# Designing a nanobody against a DUF4251 protein

The target is a DUF4251 domain-containing protein from Bacteroidota.

Target sequence: MKKQTLFLLFLLLTMPGLLRAQSRMTFNNLPLTGTVEEMAGKLMAQGFTHLKTDKNMIYLKGRHLGRDCEVVLLATPLTQTIWKVHVALPKDLTWLSLKTNFSLLQKQLESQYGFAETYQTFQPPCSDGDGKELQALTGGKCTWMAVWKMAQGTLLMEIQARGLISLSYEDGANLTLKHEEEKLLLRNRP

Starting nanobody, numbered sequentially along the chain: QVQLQESGGGLVQAGGSLTLSCAVSGLTTNNYIMGWFRQAPGKEREFVAAIYVVADITYYTDSVKGRFTISRDNAKNTVFLQMNSLKPEDTAVYYCAAALYPPFGFYSKEDEYDYWGQGTQVTVSS

Modelled complex:
Amino acid sequence: MKKQTLFLLFLLLTMPGLLRAQSRMTFNNLPLTGTVEEMAGKLMAQGFTHLKTDKNMIYLKGRHLGRDCEVVLLATPLTQTIWKVHVALPKDLTWLSLKTNFSLLQKQLESQYGFAETYQTFQPPCSDGDGKELQALTGGKCTWMAVWKMAQGTLLMEIQARGLISLSYEDGANLTLKHEEEKLLLRNRP
Amino acid sequence: QVQLQESGGGLVQAGGSLTLSCAVSGLTTNNYIMGWFRQAPGKEREFVAAIYVVADITYYTDSVKGRFTISRDNAKNTVFLQMNSLKPEDTAVYYCAAALYPPFGFYSKEDEYDYWGQGTQVTVSS
């Protein structure tokens, strides 16, 4: 086999990713593509139930990562294209349970997406271990967050002040579309 | 209680650079979004950039991507807008705004922001 032929064969075998379309954010193995209504239909086929629809948002209830959740599907303002899924997990009664579930979810997501950037602090005089962590959380004195900044978009997980873990799945391509549509709306106003 | 004060505006030639600052006081939480908006004469105010300040998650309108950078100074509660490769169409009054507990994907909408600065003029001459 000639060196040139082997080199060309190696390049073809090692570069299939360069010839593929850019990766897209997914939620429950569904790409964030098409309209929010189409995405809601696909999620309902997975067992989600509709809660309400409000302008650029569709609210559903179902399961994600083996857990009950409520989700919001967010649409771009002109084409109603799905660009973000926001997930709210059930509210928790204790700080220990929130921390434990956050850690388990982070490990699970890291197996799929790689290591997160983490932000885990209390504003002094509040501290982890002081027995008043839920009060500090609801008072906005706690940051507990993991972030994945990826080619397909951004995944954010956080413990929210309302005492639950949330996830946000943003599709990078459709975030760009969202901004372009917002700009078109401004240009077309009288 | 919460107060925002912009600074750093002025006159600059096309292709030049300018840094805007927004000093934030009176916040009782670090869980907020800071946004920059701009309003050119005779036009509606438009979104420029936003930052979720805890995690440095940034958003930009397409016309400023690659030219503008939003950032923060954790020690002083100041948010910056670095504006490079300025164009005459960037001429506007620039406003900073803040919202507590970031809304679901509505960082580019004015009515999601609770607190506003007074604005600073940026003029880009050709």

Every structure here is a computed model, and every binding outcome is a prediction rather than a measurement.

## The target's strands and helix

If the binder carried I57N, would binding suffer? Yes, it is predicted to suffer badly. In the starting design, I57 in CDR2 rests against the target's V147, on a strand. With asparagine, the model cannot place the binder reliably. A polar amide is probably a poor partner for that greasy valine. The starting design remains the current lead.

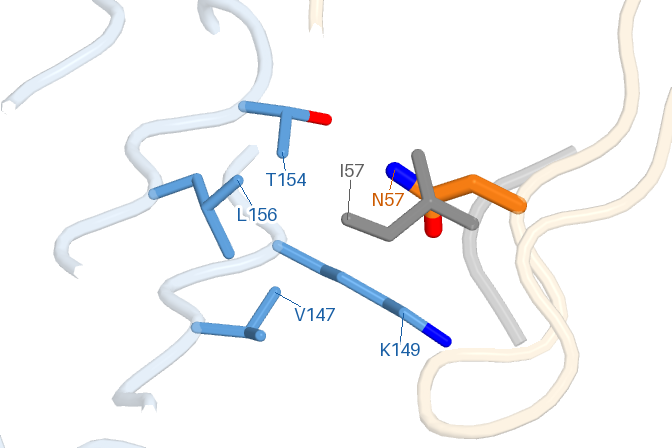
I57N near the target's V147, K149, T154 and L156, with the old side chain in gray, the new one in orange and target residues in blue. Throughout, dashed lines are the polar contacts of just the one model drawn; some don't hold up in repeat predictions, and the text doesn't count them.

Does F106W make the binder stickier? No, it is modeled as about equally sticky. Both rings at this CDR3 position lie against the target's L74. The binder's I57 and Y107 pick up contacts with the target's T154 and L175, but these bring no clear benefit, and the substitution is left behind.

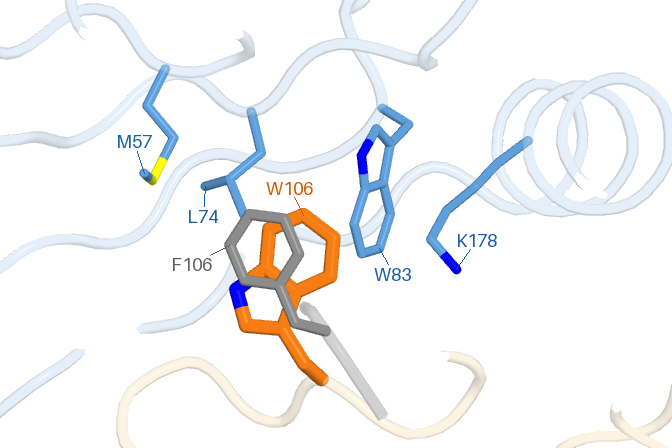
F106W beside the target's M57, L74, W83 and K178.

Is the K109W variant likely to gain or lose affinity? Likely neither, as predicted affinity holds. K109 in CDR3 has no stable partner, while tryptophan hydrogen-bonds to the target's E182. Elsewhere, the target's K183 gains a hydrogen bond with the binder's S63 but also comes close to the binder's positively charged R38. These effects may cancel, and the current lead stays.

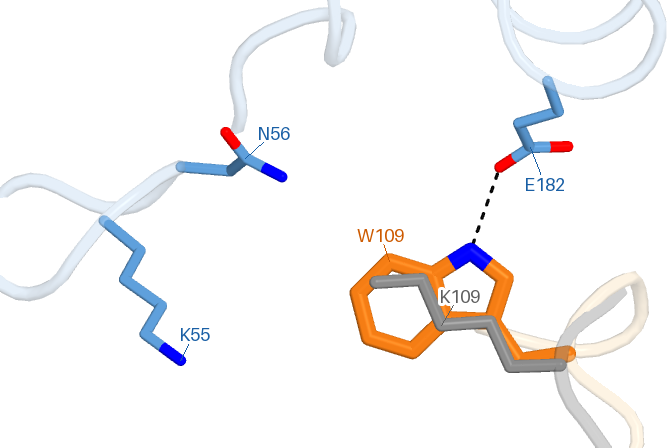
K109W with the target's K55, N56 and E182.

So if I introduce Y107F, does binding go down? Yes, predicted binding drops. Y107 in CDR3 both leans on and hydrogen-bonds to H179 in the target's helix. Phenylalanine keeps the ring but lacks the hydroxyl, and the complex becomes uncertain. This suggests that a polar group is useful here, so tyrosine stays.

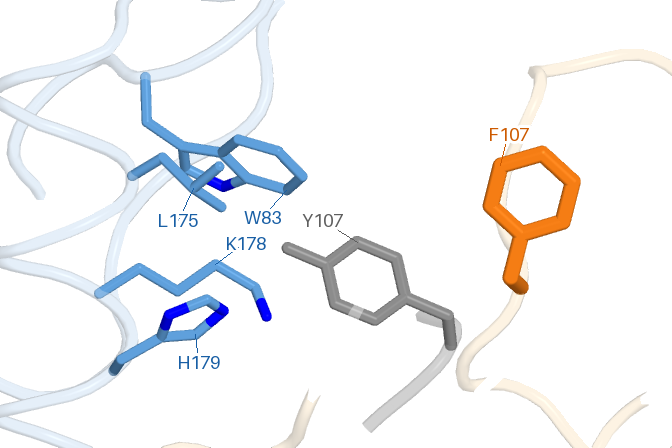
Y107F among the target's W83, L175, K178 and H179.

## CDR3 beside V72 and H86

True or false: would F104I together with S108G boost affinity? False, predicted affinity falls sharply. The binder's F104 sits against the target's V72 and H86, while S108 hydrogen-bonds to the target's K178 and E182. The variant has no dependable docking arrangement. Isoleucine changes the shape at one site and glycine removes the hydroxyl at the other, but this round cannot divide the blame. Neither is kept.

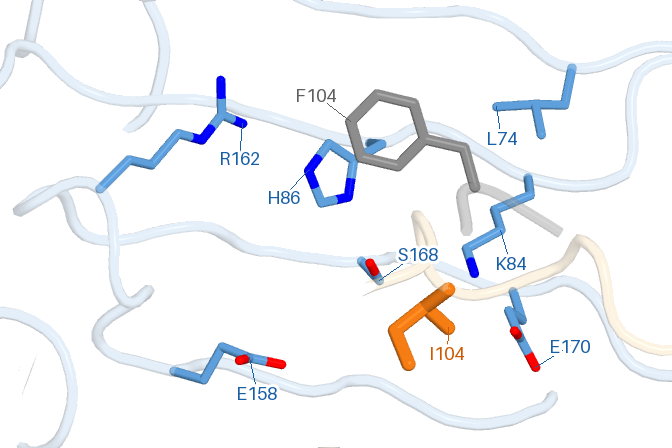
F104I laid onto the earlier design's pose, with the target's L74, K84, H86, E158, R162, S168 and E170.

Consider F104N alone: does it raise, lower or preserve binding? It lowers predicted binding by a wide margin and is discarded. The ring that covered the target's V72 and H86 gives way to a small amide, and no convincing complex emerges. This patch seems to need a nonpolar side chain.

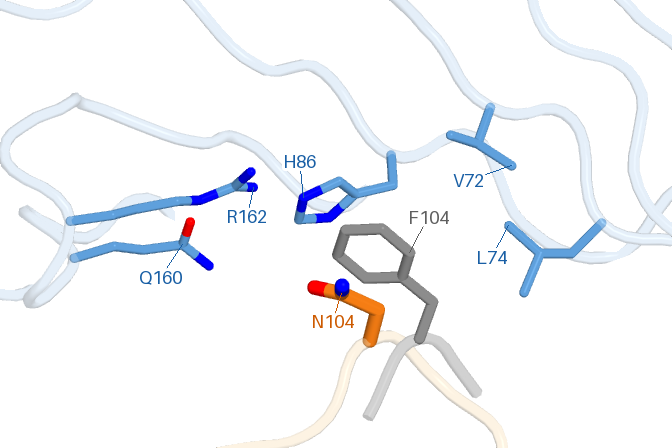
F104N near the target's V72, L74, H86, Q160 and R162.

## CDR1 and the tip of CDR2

If N31Y were made, would binding suffer? Yes, a large loss is expected, and the substitution is dropped. N31 in CDR1 has no persistent contact with the target, yet tyrosine leaves the binder's position in doubt. The contacts do not explain why.

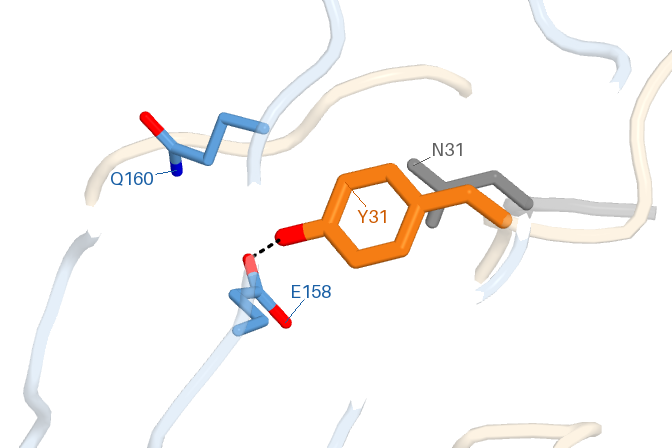
N31Y with the target's E158 and Q160.

Does A55I make the binder stickier? No, the prediction is far less sticky, so alanine stays. A55 in CDR2 touches the target's Y119, and its backbone hydrogen-bonds to the target's K149. The isoleucine variant cannot be docked with confidence, perhaps because a larger, branched side chain disturbs this close approach.

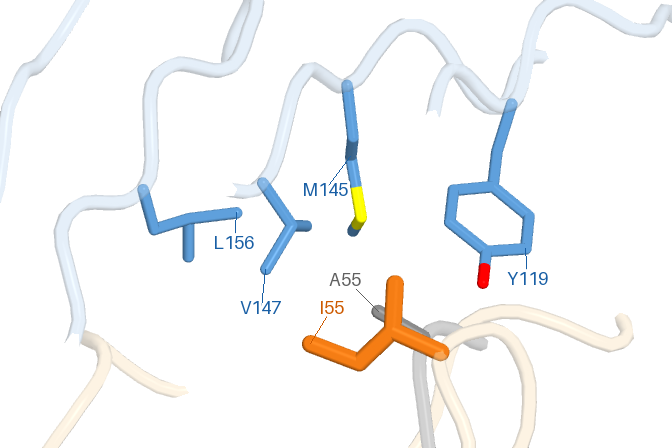
A55I against the target's Y119, M145, V147 and L156.

Should the V54T variant gain or lose affinity? Probably neither, since computed affinity is about level. V54 in CDR2 nestles against the target's Y119, T143 and M145. Threonine keeps only T143, and the backbone bond from the binder's A55 to K149 disappears too. Its valine-like shape may be why the swap is tolerated, but it does not displace the current lead.

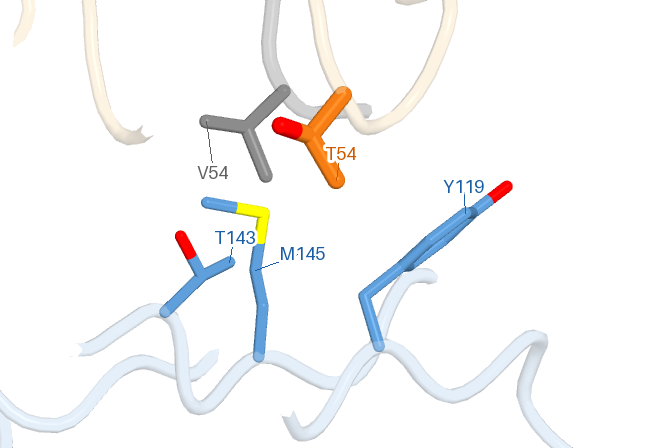
V54T beside the target's Y119, T143 and M145.

## Across CDR3 and CDR2

If I introduce Y107E, does binding go down? No, it holds steady in the model. Glutamate gives up tyrosine's contacts with the target's H179 and forms a salt bridge with K178, although it also sits near the target's negative E170. The binder's F47 now leans on H179, and Y101 hydrogen-bonds to the backbone of the target's G140. Taken with Y107F, this suggests that a polar link to the helix matters more than the ring. With no net gain, tyrosine remains.

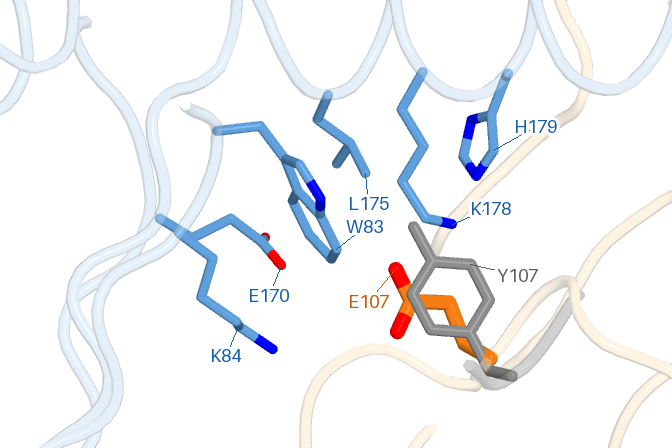
Y107E among the target's W83, K84, E170, L175, K178 and H179.

True or false: would I57Y boost affinity? False, modeled affinity plunges, and isoleucine stays. Where the binder's I57 met the target's V147, tyrosine yields no trustworthy fit. Its long, rigid ring may be too bulky for this spot.

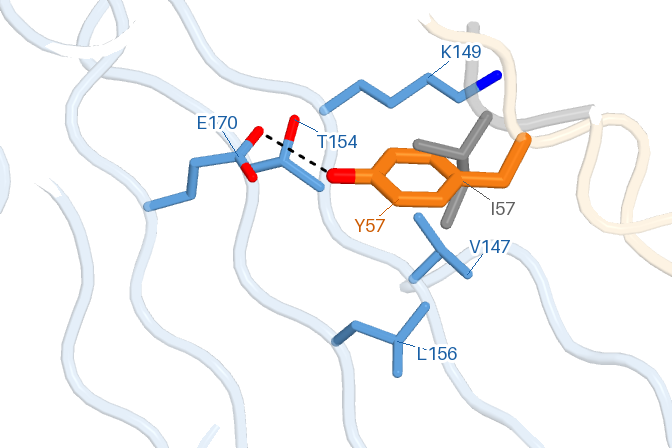
I57Y near the target's V147, K149, T154, L156 and E170.

Does P102D raise, lower or preserve binding? It raises predicted binding, and this variant becomes the current lead. Neither proline nor aspartate at this CDR3 position holds a steady contact with the target. Next door, however, the binder's P103 gains a backbone hydrogen bond to the target's K84 and settles against H86. The framework residue F47 also meets the target's H179, while F106 leaves the target's L74. Removing one of two adjacent prolines plausibly lets the loop seat itself better.

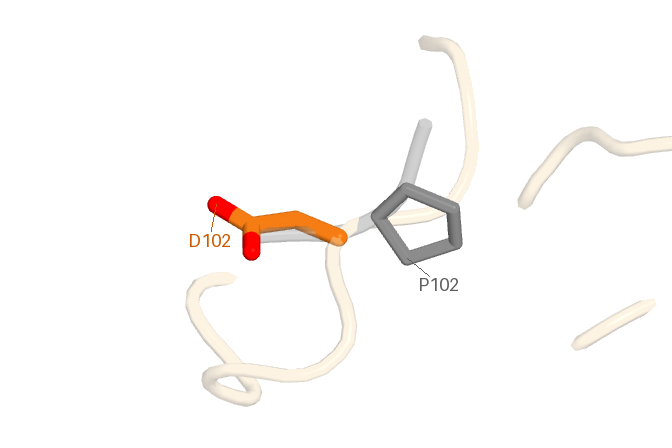
P102D, with no target residue close enough to be drawn.

If the binder's A55N and Y59H were made together, would binding suffer? Yes, severely, according to the prediction. A55 lies by the target's Y119 and K149, and the binder's Y59 hydrogen-bonds to the target's E170 while resting on E170 and L175. With both changed, the model finds no reliable placement. Asparagine may crowd the first site, or histidine may fall short at the second. Either could be responsible, and both are dropped.

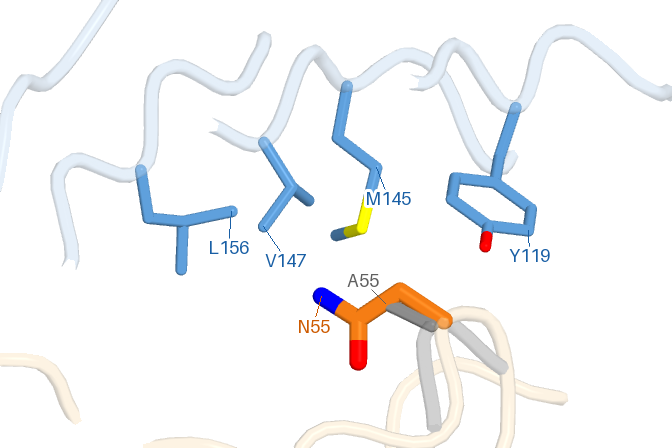
A55N with the target's Y119, M145, V147 and L156.

## The hydrophobic patches and the CDR1 edge

Does F104L make the binder stickier? Yes, it is predicted to be stickier, and it joins P102D in the current lead. Leucine keeps phenylalanine's contacts with the target's V72 and H86. The binder's Y52 and F106 gain packing against the target's L156 and K178. Meanwhile, A55 loses its contacts with the target's Y119 and K149, and T29 loses its bond to the G140 backbone. Unlike asparagine, leucine is still nonpolar, and its smaller size may let the surrounding loops settle more favorably.

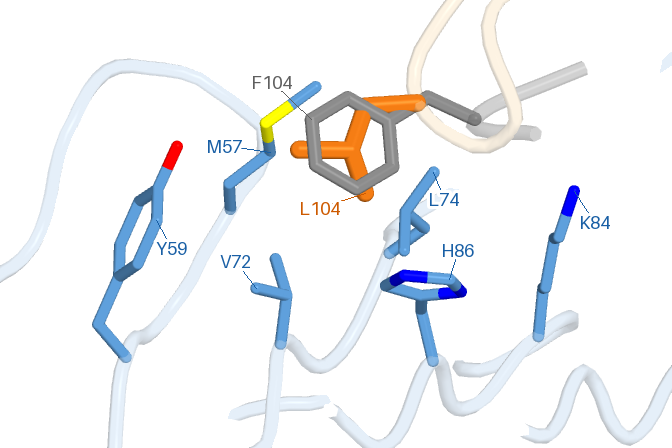
F104L among the target's M57, Y59, V72, L74, K84 and H86.

Is I57V likely to gain or lose affinity? Likely neither, with expected affinity nearly unchanged. In the current lead, I57 touches the target's V147 and T154. Valine reaches only V147, while the binder's A55 regains contact with the target's Y119. A compact, branched hydrocarbon appears to be enough, though valine offers no advantage and is not adopted.

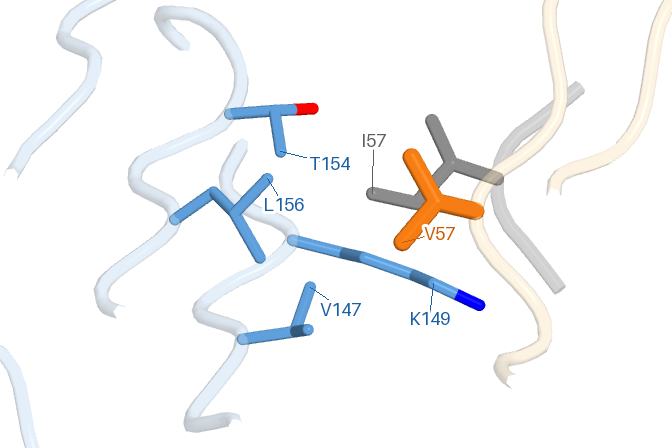
I57V beside the target's V147, K149, T154 and L156.

So if I introduce N30S and F106L together, does binding go down? No, predicted binding goes up, and both enter the current lead. In CDR1, N30 grazes the target's Q123 and T143, and serine grazes only T143. In CDR3, F106 had been lying against the target's M57 and K178, whereas L106 makes a backbone hydrogen bond to K178. The binder's Y107 also gains contact with the target's W83, and E44 with L186. The larger contact changes are around CDR3, but neither substitution was tried alone, so the credit belongs to the pair.

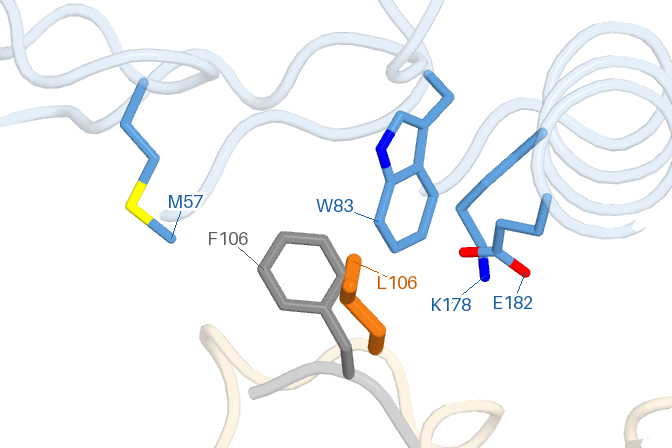
F106L near the target's M57, W83, K178 and E182.

True or false: would T29V boost affinity? False, computed affinity drops steeply, so threonine stays. T29 in CDR1 only brushes the target's G140, and valine has no lasting contact. The binder's Y52 gains a hydrogen bond to the target's E158, but the L106 bond to K178 and the Y107 contact with W83 both vanish. The threonine hydroxyl may help position the binder, although local contacts do not account for so large a loss.

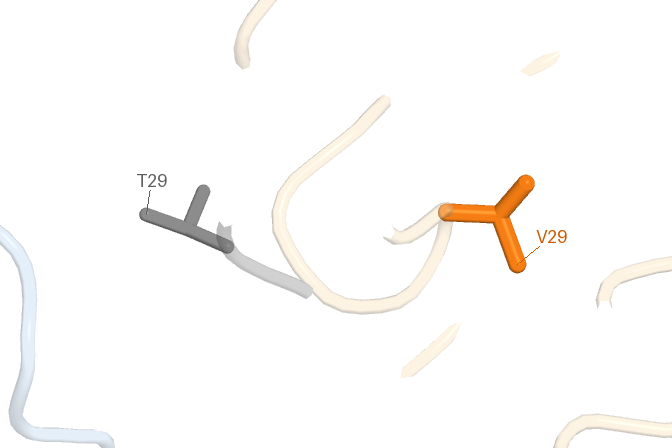
T29V, with the old binder laid onto the new pose and no target residue close enough to be drawn.

Consider I57E: does it raise, lower or preserve binding? It greatly lowers predicted binding and is set aside. Isoleucine's packing against the target's V147 and T154 gives way to an unresolved complex. The target's K149 is nearby, but pressing a charge against a largely nonpolar surface probably costs more than any attraction could repay.

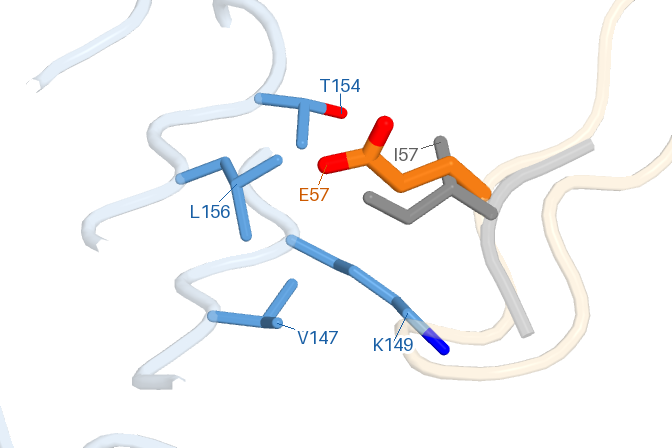
I57E laid onto the earlier design's pose, with the target's V147, K149, T154 and L156.

## What the target wants

The best design carries N30S, P102D, F104L and F106L. Its modeled interface is confident, and it is predicted to bind far better than the starting nanobody.

Final sequence: QVQLQESGGGLVQAGGSLTLSCAVSGLTTSNYIMGWFRQAPGKEREFVAAIYVVADITYYTDSVKGRFTISRDNAKNTVFLQMNSLKPEDTAVYYCAAALYDPLGLYSKEDEYDYWGQGTQVTVSS

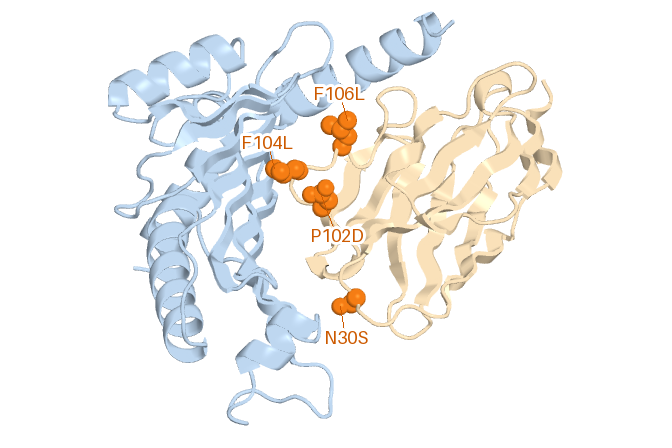
The final complex, with the target in pale blue, the binder in pale orange and the side chains that differ from the start as orange spheres.

On the target's strands, the predictions favor close, mostly nonpolar packing. The binder's Y52, V54 and I57 cover the target's M145, L156, T143, V147 and T154, while the backbone at A55 and D56 bonds to K149. Binder position 57 wants isoleucine or valine, position 55 does best left as alanine, and position 54 tolerates threonine.

In CDR3, they favor leucine at 104 against the target's V72 and H86, and aspartate at 102, which seems to help P103 reach K84 and H86. Leucine at 106 is favored in combination with serine at 30.

Along the target's helix, the models favor keeping polar partners. The binder's S108 bonds to K178 and E182, and its Y59 links E170 with L175. Position 107 accepts tyrosine or glutamate, and the framework residues F47, Y60 and K65 add contacts with the target's H179 and T176.

The predictions argue against asparagine, glutamate or tyrosine at binder position 57, isoleucine at 55, asparagine at 104 and phenylalanine at 107. They also favor leaving T29 and N31 alone, since both prove sensitive despite having little contact with the target.